The target, an anti-sigma factor antagonist from a Phycisphaerae bacterium, or possibly one domain of it: MTKMLQVDEVGGVIEVGFLEKNILDESNIQQVGEELNAAVEGKPTPQLILDFGNVEHLSSAALGILITMNNRVKDVGGKMCLANIRPQIFEIFKITKLDRIFTVHETAKAAREDLN

The starting binder, a nanobody numbered sequentially along its chain: QVQLQESGGGLVQPGGSLRLSCAASGSTSSIILTGWYRQAPGKQRELVAAITSDGVTIYADSVKGRFTISRDNAKNTVYLQMNSLKPEDTAVYYCTANLEGSPRVYWGQGTQVTVSS

Folding the sequences together gives this model.
């Protein structure tokens, strides 16, 4: 399968970008989950930013992957922030009340400042 | 703080049904999301279904059309109705709760579901 995520670690923070605009089908959603798990593997208290700047469409099934990673990170004392979510995508978070569970910032820079 | 108690697990034949219950006690008014996870031997925990305090539901693709999550607010209980069960649904099922603004995830102790001939 095509690589779905760009993963960079700078100053102890793992920044994740999405390489595909559409996170809709089951195989792509599963691949995102696998790549996220790999990105935090070996990190006892991961500090993670998910940058949604390239994401134009996100299915409700993909929200399950985000919930799972968020809970995994919280469970070990880490932190996960979401950044650059387009307004139409953010409506999905508001409708599902997930905006109250996730830490969301306008920009990746603001997210990085929150992690510090 | 919140305490979660699962019940309703057991042994069932393929094609059968079970209904899991997750009763919440404590500071239950702060719960924003209640979820069901499962963990099969040798595998990582995976989200099965979740329901928000407003009743919006989220399902893993592997269970869509077979499982239904619902909530009874008067009893502070969330249910997972599991129909058309398959051997690959065999796992320990855990209830979880996320509270508004809290860094902590609350977990139940788990209930075993076994689907076998």
């Amino acid at each position: 399968m095509t690589k779905m995520l760009q993963v960079d670690e700078v100053g102890g923070v793992i920044e994740v970008g999405f390489l595909e605009k559409n996170i809709l089908d089951e195989s792509n959603i599963q691949q995102v989950g696998e790549e996220l798990n790999a990105a935090v593997e070996g990190k006892p208290t991961p500090q993670l930013i998910l940058d949604f700047g390239n994401v134009e469409h996100l299915s409700s099934a993909a929200l399950g992957i985000l919930i799972t990673m968020n809970n995994r990170v919280k469970d070990v004392g880490g932190k996960m922030c979401l950044a650059n979510i387009r307004p139409q995508i953010f409506e999905i978070f508001k409708i599902t009340k997930l905006d109250r569970i996730f830490t969301v910032h306008e920009t990746a820079k603001a997210a990085r400042e929150d992690l510090n | 703080q919140v305490q979660l108690q699962e019940s309703g697990g057991g042994l069932v034949q393929p094609g059968g049904s079970l209904r899991l219950s997750c009763a919440a006690s404590g500071s239950t008014s702060s719960i924003i999301l209640t979820g069901w996870y499962r963990q099969a031997p040798g595998k990582q925990r995976e989200l099965v279904a979740a329901i928000t305090s407003d009743g919006v539901t989220i399902y893993a693709d592997s269970v869509k059309g077979r499982f239904t999550i619902s909530r009874d607010n008067a009893k502070n209980t969330v249910y997972l109705q599991m129909n058309s069960l398959k051997p690959e649904d065999t796992a320990v099922y855990y209830c979880t709760a996320n509270l508004e603004g809290s860094p902590r995830v609350y977990w139940g102790q788990g209930t075993q579901v076994t689907v076998s001939s």

The site was largely helical. It combined the target's nonpolar Leu63, Ile67, Leu98 and Ile101 with polar Asn71 and Thr96 and basic Lys74, Lys97 and Arg100. The nanobody met it with all three CDR loops and part of its framework. Every structure and every verdict on binding here was computed, and none was checked by experiment.

The first step combined I58W in CDR2 with P103W in CDR3, and the variant was predicted to bind far more weakly than the starting design. Ile58 had only grazed the target's Ser60, Gly64, Ile67 and Leu98, and Pro103 its Lys74. No reliable pose emerged. Either large indole may have been hard to accommodate.

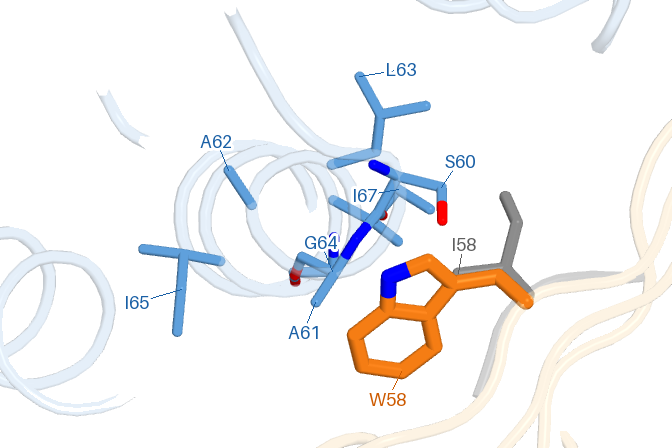
I58W laid onto the earlier pose near the target's Ser60, Gly64 and Ile67, with the old side chain gray, the new one orange and target residues blue. Throughout, dashed lines are the polar contacts of just the one model drawn; the text counts only contacts that most of the models share.

V56I in CDR2 with N98F in CDR3 also gave much weaker predicted binding. Val56 had rested on the target's Thr96, while Asn98 had hydrogen-bonded to its Asn71 and leaned on Ile101. Phenylalanine cannot make that bond, but with two replacements and no dependable pose, the cause stayed uncertain.

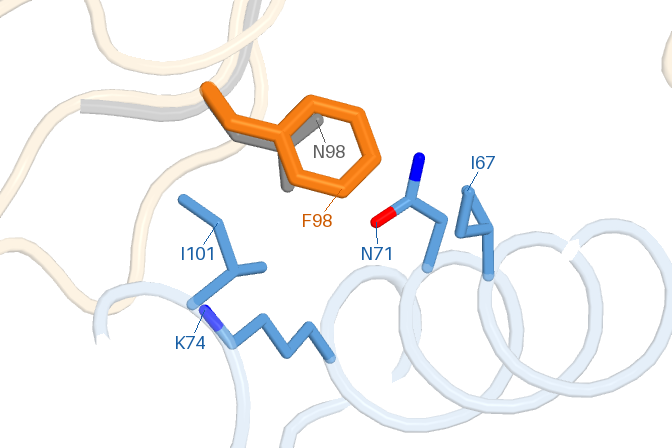
N98F laid onto the earlier pose, beside the target's Asn71, Lys74 and Ile101.

I32L in CDR1 left predicted binding about the same. Leucine lay against the target's Arg100 and Ile101 as isoleucine had, while the binder's Leu33 traded contact with Leu98 for Ile101. The position seemed to tolerate different branching at equal size.

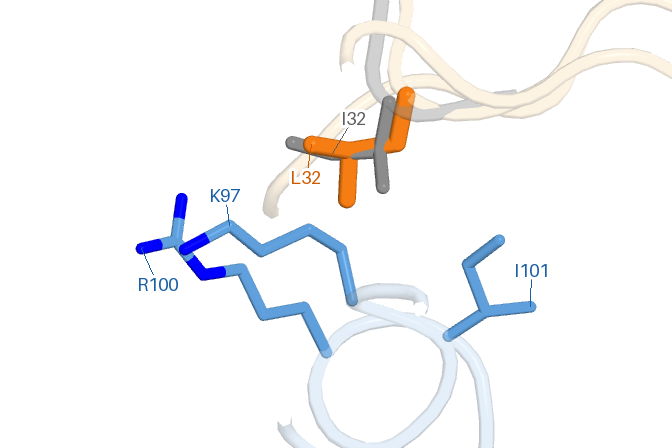
I32L with the target's Lys97, Arg100 and Ile101.

With E100R in CDR3, the nanobody was predicted to bind far more weakly. Its Glu100 had been only in marginal contact with the target's Arg100, yet the variant found no convincing pose. Placing a positive charge beside another plausibly caused repulsion.

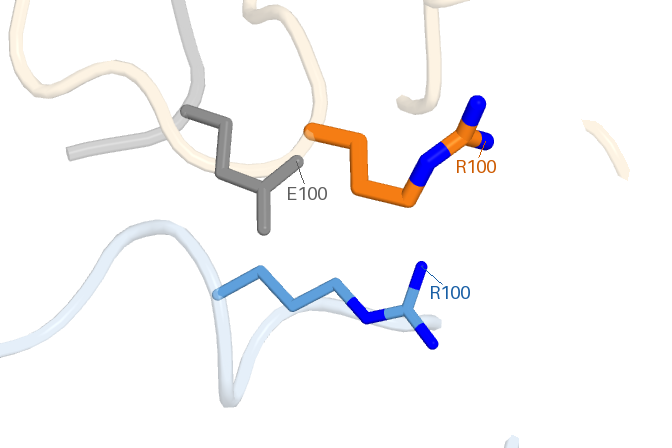
E100R and the target's Arg100.

Pairing Y59R in CDR2 with E100G likewise caused a large fall in predicted binding. Tyr59 had just brushed the target's Ala61, and the variant could not be placed with confidence. Glycine removed the acid near the target's Arg100, although the added arginine may also have mattered.

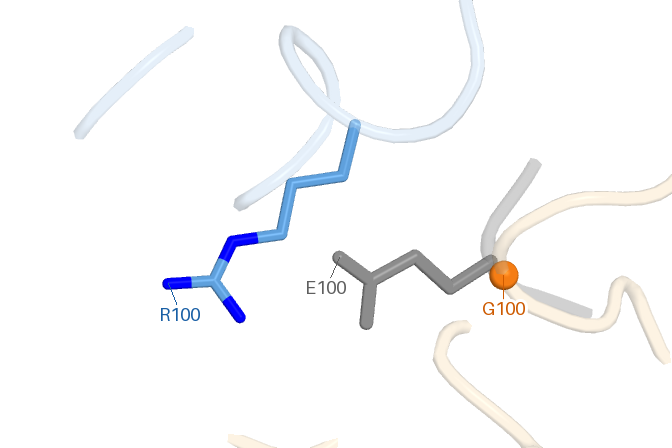
E100G laid onto the earlier pose, near the target's Arg100.

The V56F variant was predicted to bind more tightly and became the running best. Where valine had packed only on the target's Thr96, phenylalanine also reached Leu63, and the binder's Leu33 gained contact with Ile101. The longer, flat side chain probably covered nonpolar surface beyond valine's reach.

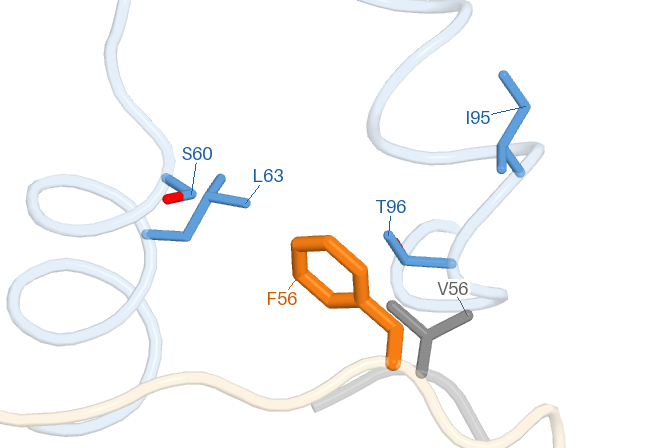
V56F among the target's Ser60, Leu63, Ile95 and Thr96.

L99Y in CDR3 weakened predicted binding relative to the new running best. Neither side chain touched the target consistently, but the binder's Ile32 lost contact with the target's Lys97, Glu100 with Arg100, and the Ser102 backbone its hydrogen bond to Lys74. The ring may have acted indirectly, by shifting the loops.

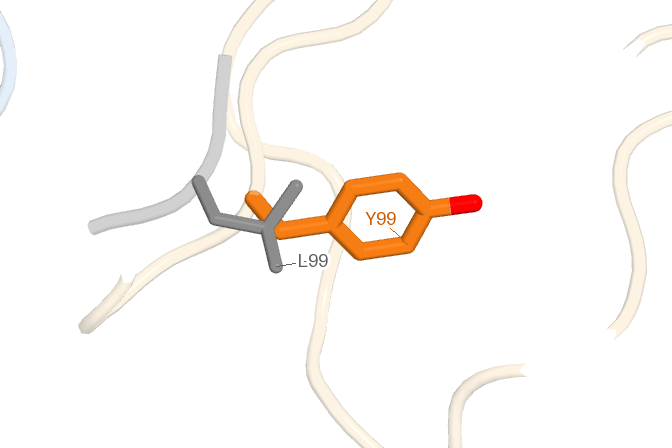
L99Y, with no target residue close enough to be drawn.

I32T with T52Y in CDR2 was predicted to bind much more weakly. Ile32 had been lying against the target's Lys97, Arg100 and Ile101, and Thr52 against its Thr96. No trustworthy pose remained. Lost nonpolar surface at 32 or crowding at 52 could each have been responsible.

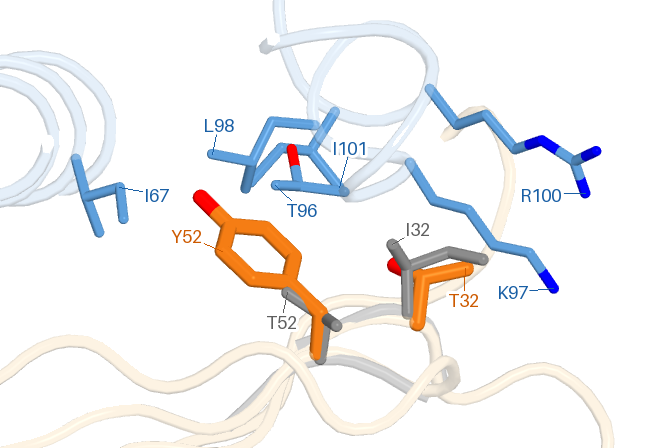
I32T and T52Y laid onto the earlier pose, with the target's Thr96, Lys97, Arg100 and Ile101.

Tighter binding was predicted for D54N in CDR2, which joined V56F in the running best. Aspartate had formed a salt bridge with the target's Lys97. Asparagine gave this up, kept the packing on Lys97 and hydrogen-bonded to the backbone of Ile95, while the binder's Trp107 gained contact with Asp75. A charge is costly to strip of water, and the salt bridge may not have repaid that cost.

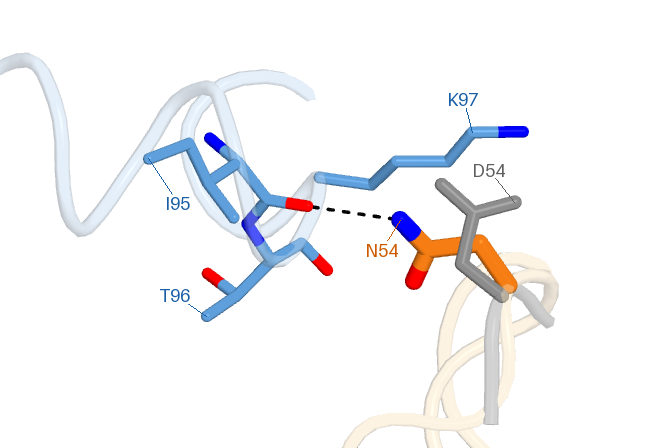
D54N beside the target's Ile95, Thr96 and Lys97.

After E100I, the design was predicted to bind far more weakly. In the running best, Glu100 packed on the target's Arg100 and formed a salt bridge with it, whereas isoleucine scarcely reached it. This single replacement suggested that the acid here, unlike that at 54, was worth keeping.

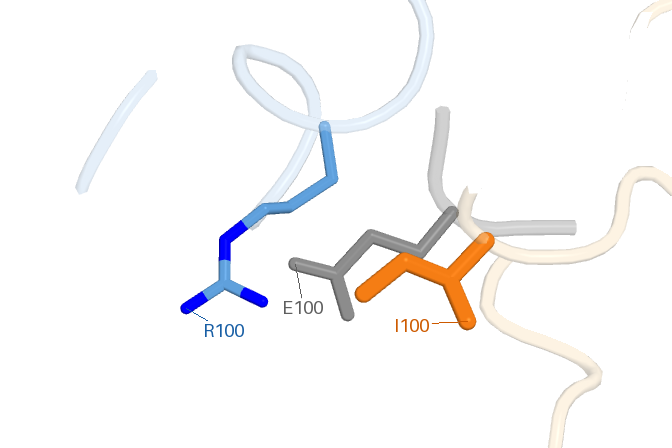
E100I facing the target's Arg100.

N54V together with N98D was predicted to bind more tightly, and both were carried into the running best. Val54 exchanged the hydrogen bond to the target's Ile95 backbone for packing on Thr96, still touching Lys97. Asp98 exchanged the bond to the target's Asn71 for a salt bridge with Lys74 and stayed against Ile101. In the framework, Tyr37 went from hydrogen bonding to packing on Asn71, which Trp107 now also touched. Nonpolar contact and charge pairing were both plausible gains, but this step could not separate them.

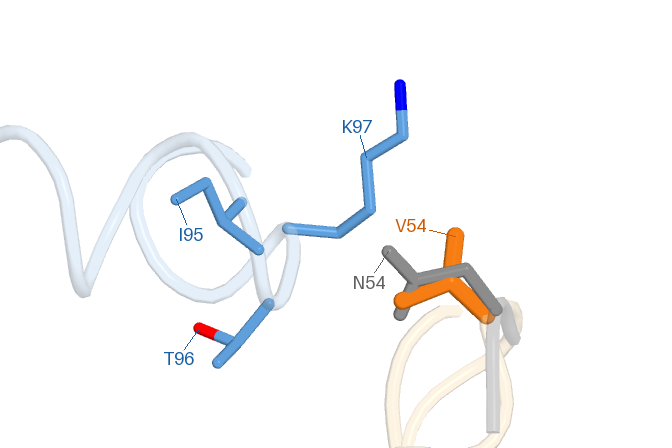
N54V with the target's Ile95, Thr96 and Lys97.

L99V made no appreciable difference to predicted binding, and the running best stood. Leucine had grazed the target's Ile101, and valine made no lasting contact. The binder's Asp61 no longer sat near the target's like-charged Glu26, without evident benefit.

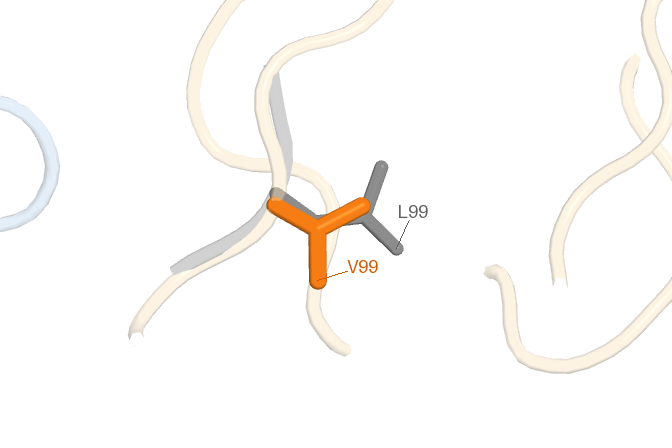
L99V, with no target residue near enough to show.

Predicted binding was also essentially unchanged by L99M. Methionine skimmed the target's Ile101 much as leucine had. Position 99 appeared to contribute little directly, accepting these flexible or smaller side chains more readily than the earlier tyrosine.

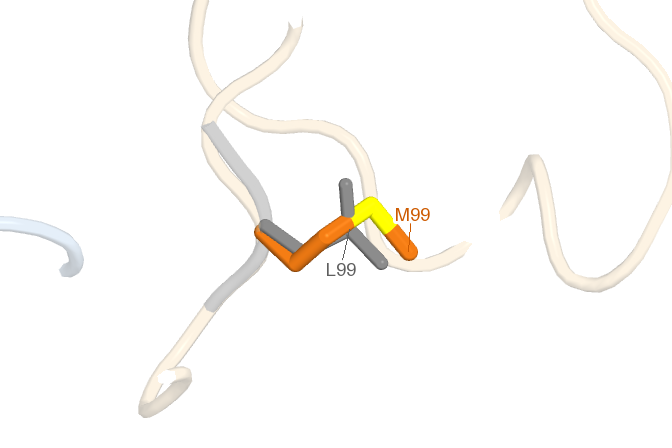
L99M, shown without target residues because none lies close enough.

S102D with V105I, both in CDR3, came out about level with the running best in predicted binding. The backbone hydrogen bond from 102 to the target's Lys74 disappeared, and aspartate formed no salt bridge in its place. Ile105 packed on Asn71 and Lys74 just as valine had. Adding an acid near a lysine did not ensure that they paired.

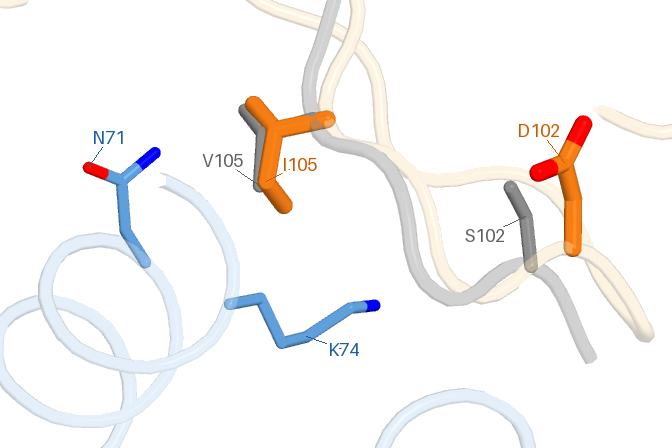
V105I and S102D beside the target's Asn71 and Lys74.

The combination of F56I and E100V was predicted to bind more weakly. Phe56 had spanned the target's Ser60, Leu63 and Thr96, of which isoleucine kept only Thr96. Val100 packed on the target's Arg100 but could not form the salt bridge. Both losses agreed with earlier steps, though the contacts did not explain why this pair cost less than E100I alone.

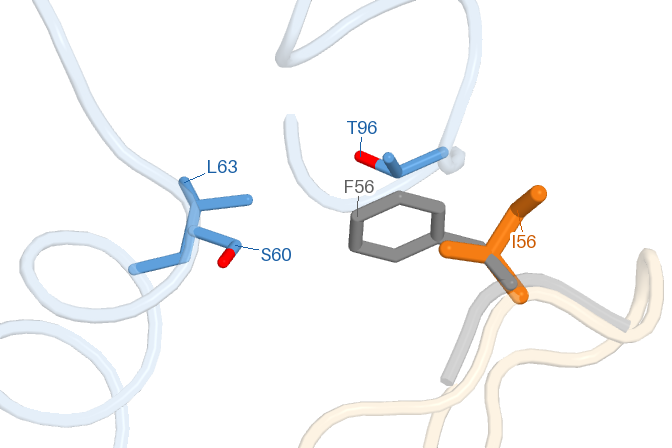
F56I with the target's Ser60, Leu63 and Thr96.

Much weaker binding was predicted for L33G in CDR1 with P103R. Leu33 had nestled against the target's Ile67, Leu98 and Ile101, whereas glycine retained only a faint touch on Ile101. Arg103 came near the target's similarly charged Lys79. The binder's Phe56 gained contact with Leu98, but Ile32, Thr52 and Asp98 each lost packing. A hollow in the nonpolar contact, charge repulsion or both could have accounted for the decline.

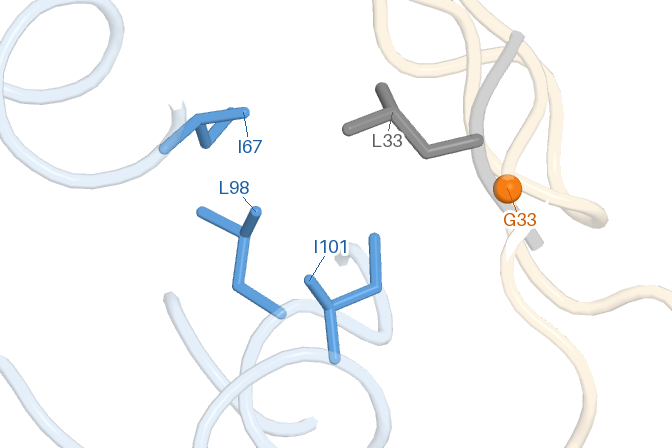
L33G against the target's Ile67, Leu98 and Ile101.

R104K in CDR3 was predicted to bind about as well as the running best. Arginine had hardly met the target's Lys74, and lysine had no persistent partner. The replacement preserved the charge at a position that seemed peripheral.

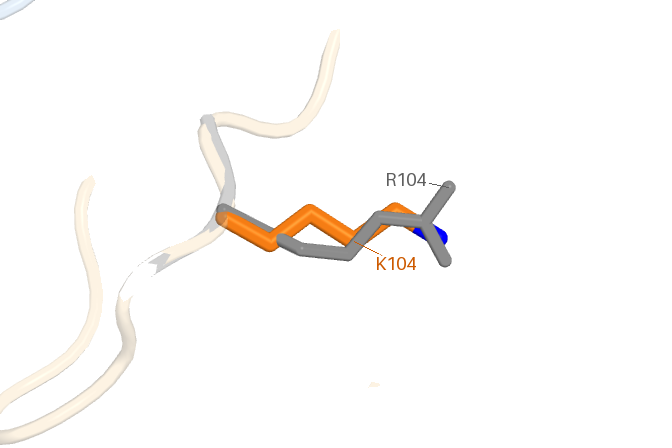
R104K, with no target residue within drawing distance.

When I32W was combined with I58L, predicted binding became far weaker. Trp32 retained contact with the target's Lys97, Arg100 and Ile101. Leu58 packed on Ser60 and Leu63, where isoleucine had only brushed the helix, and the binder's Leu47 gained contact with Ile67. These contacts did not explain the loss, although the bulky tryptophan may have introduced strain.

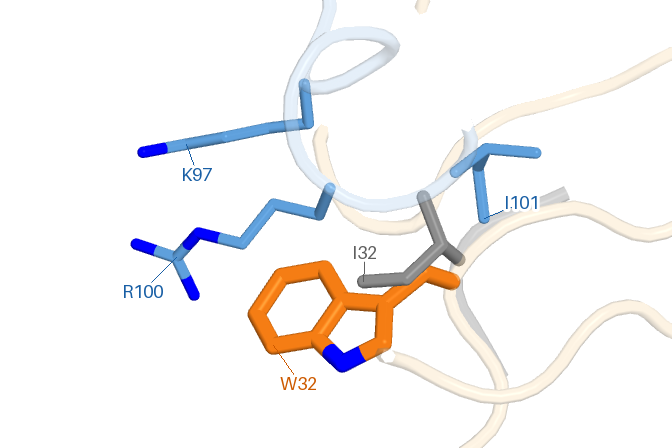
I32W with the target's Lys97, Arg100 and Ile101.

The best design overall carried D54V, reached by way of asparagine, together with V56F and N98D. It had a confidently modelled interface and was predicted to bind far more tightly than the start.

Its sequence was: QVQLQESGGGLVQPGGSLRLSCAASGSTSSIILTGWYRQAPGKQRELVAAITSVGFTIYADSVKGRFTISRDNAKNTVYLQMNSLKPEDTAVYYCTADLEGSPRVYWGQGTQVTVSS

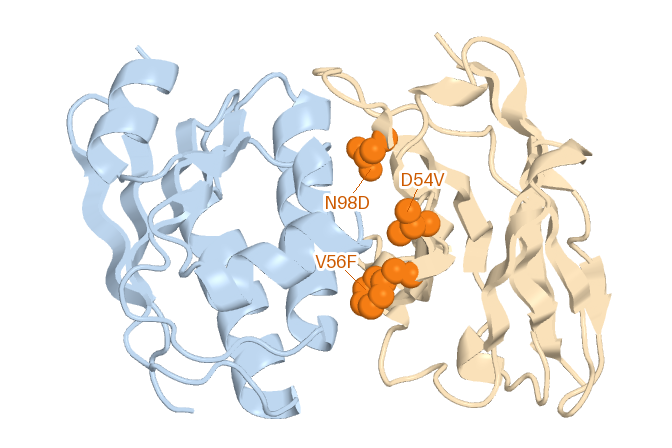
The final complex, with the target pale blue, the binder pale orange and the side chains that differ from the start as orange spheres.

Against this target, the predictions favored nonpolar packing flanked by well-placed acids. The binder's Leu33 covered the target's Ile67, Leu98 and Ile101, beside an isoleucine or leucine at 32. In CDR2, phenylalanine at 56 reached from Thr96 to Leu63, small Thr52 packed on Thr96 and Leu98 and bonded to the Thr96 backbone, and a neutral residue was preferred at 54 despite the nearby Lys97. CDR3 did best with glutamate at 100 opposite the target's Arg100 and aspartate at 98 opposite Lys74, although Asp98 was never tested apart from Val54. The binder's Tyr37, Val105 and Trp107 completed the contact around the target's Asn71, while positions 99 and 104 tolerated conservative replacements without gain.

The predictions argued most clearly against removing or reversing the charge at the binder's position 100, and also against tyrosine at 99. Large aromatics at 32, 52, 58, 98 or 103, threonine at 32, glycine at 33 and arginine at 59 or 103 were disfavored less certainly, since each appeared only alongside another replacement.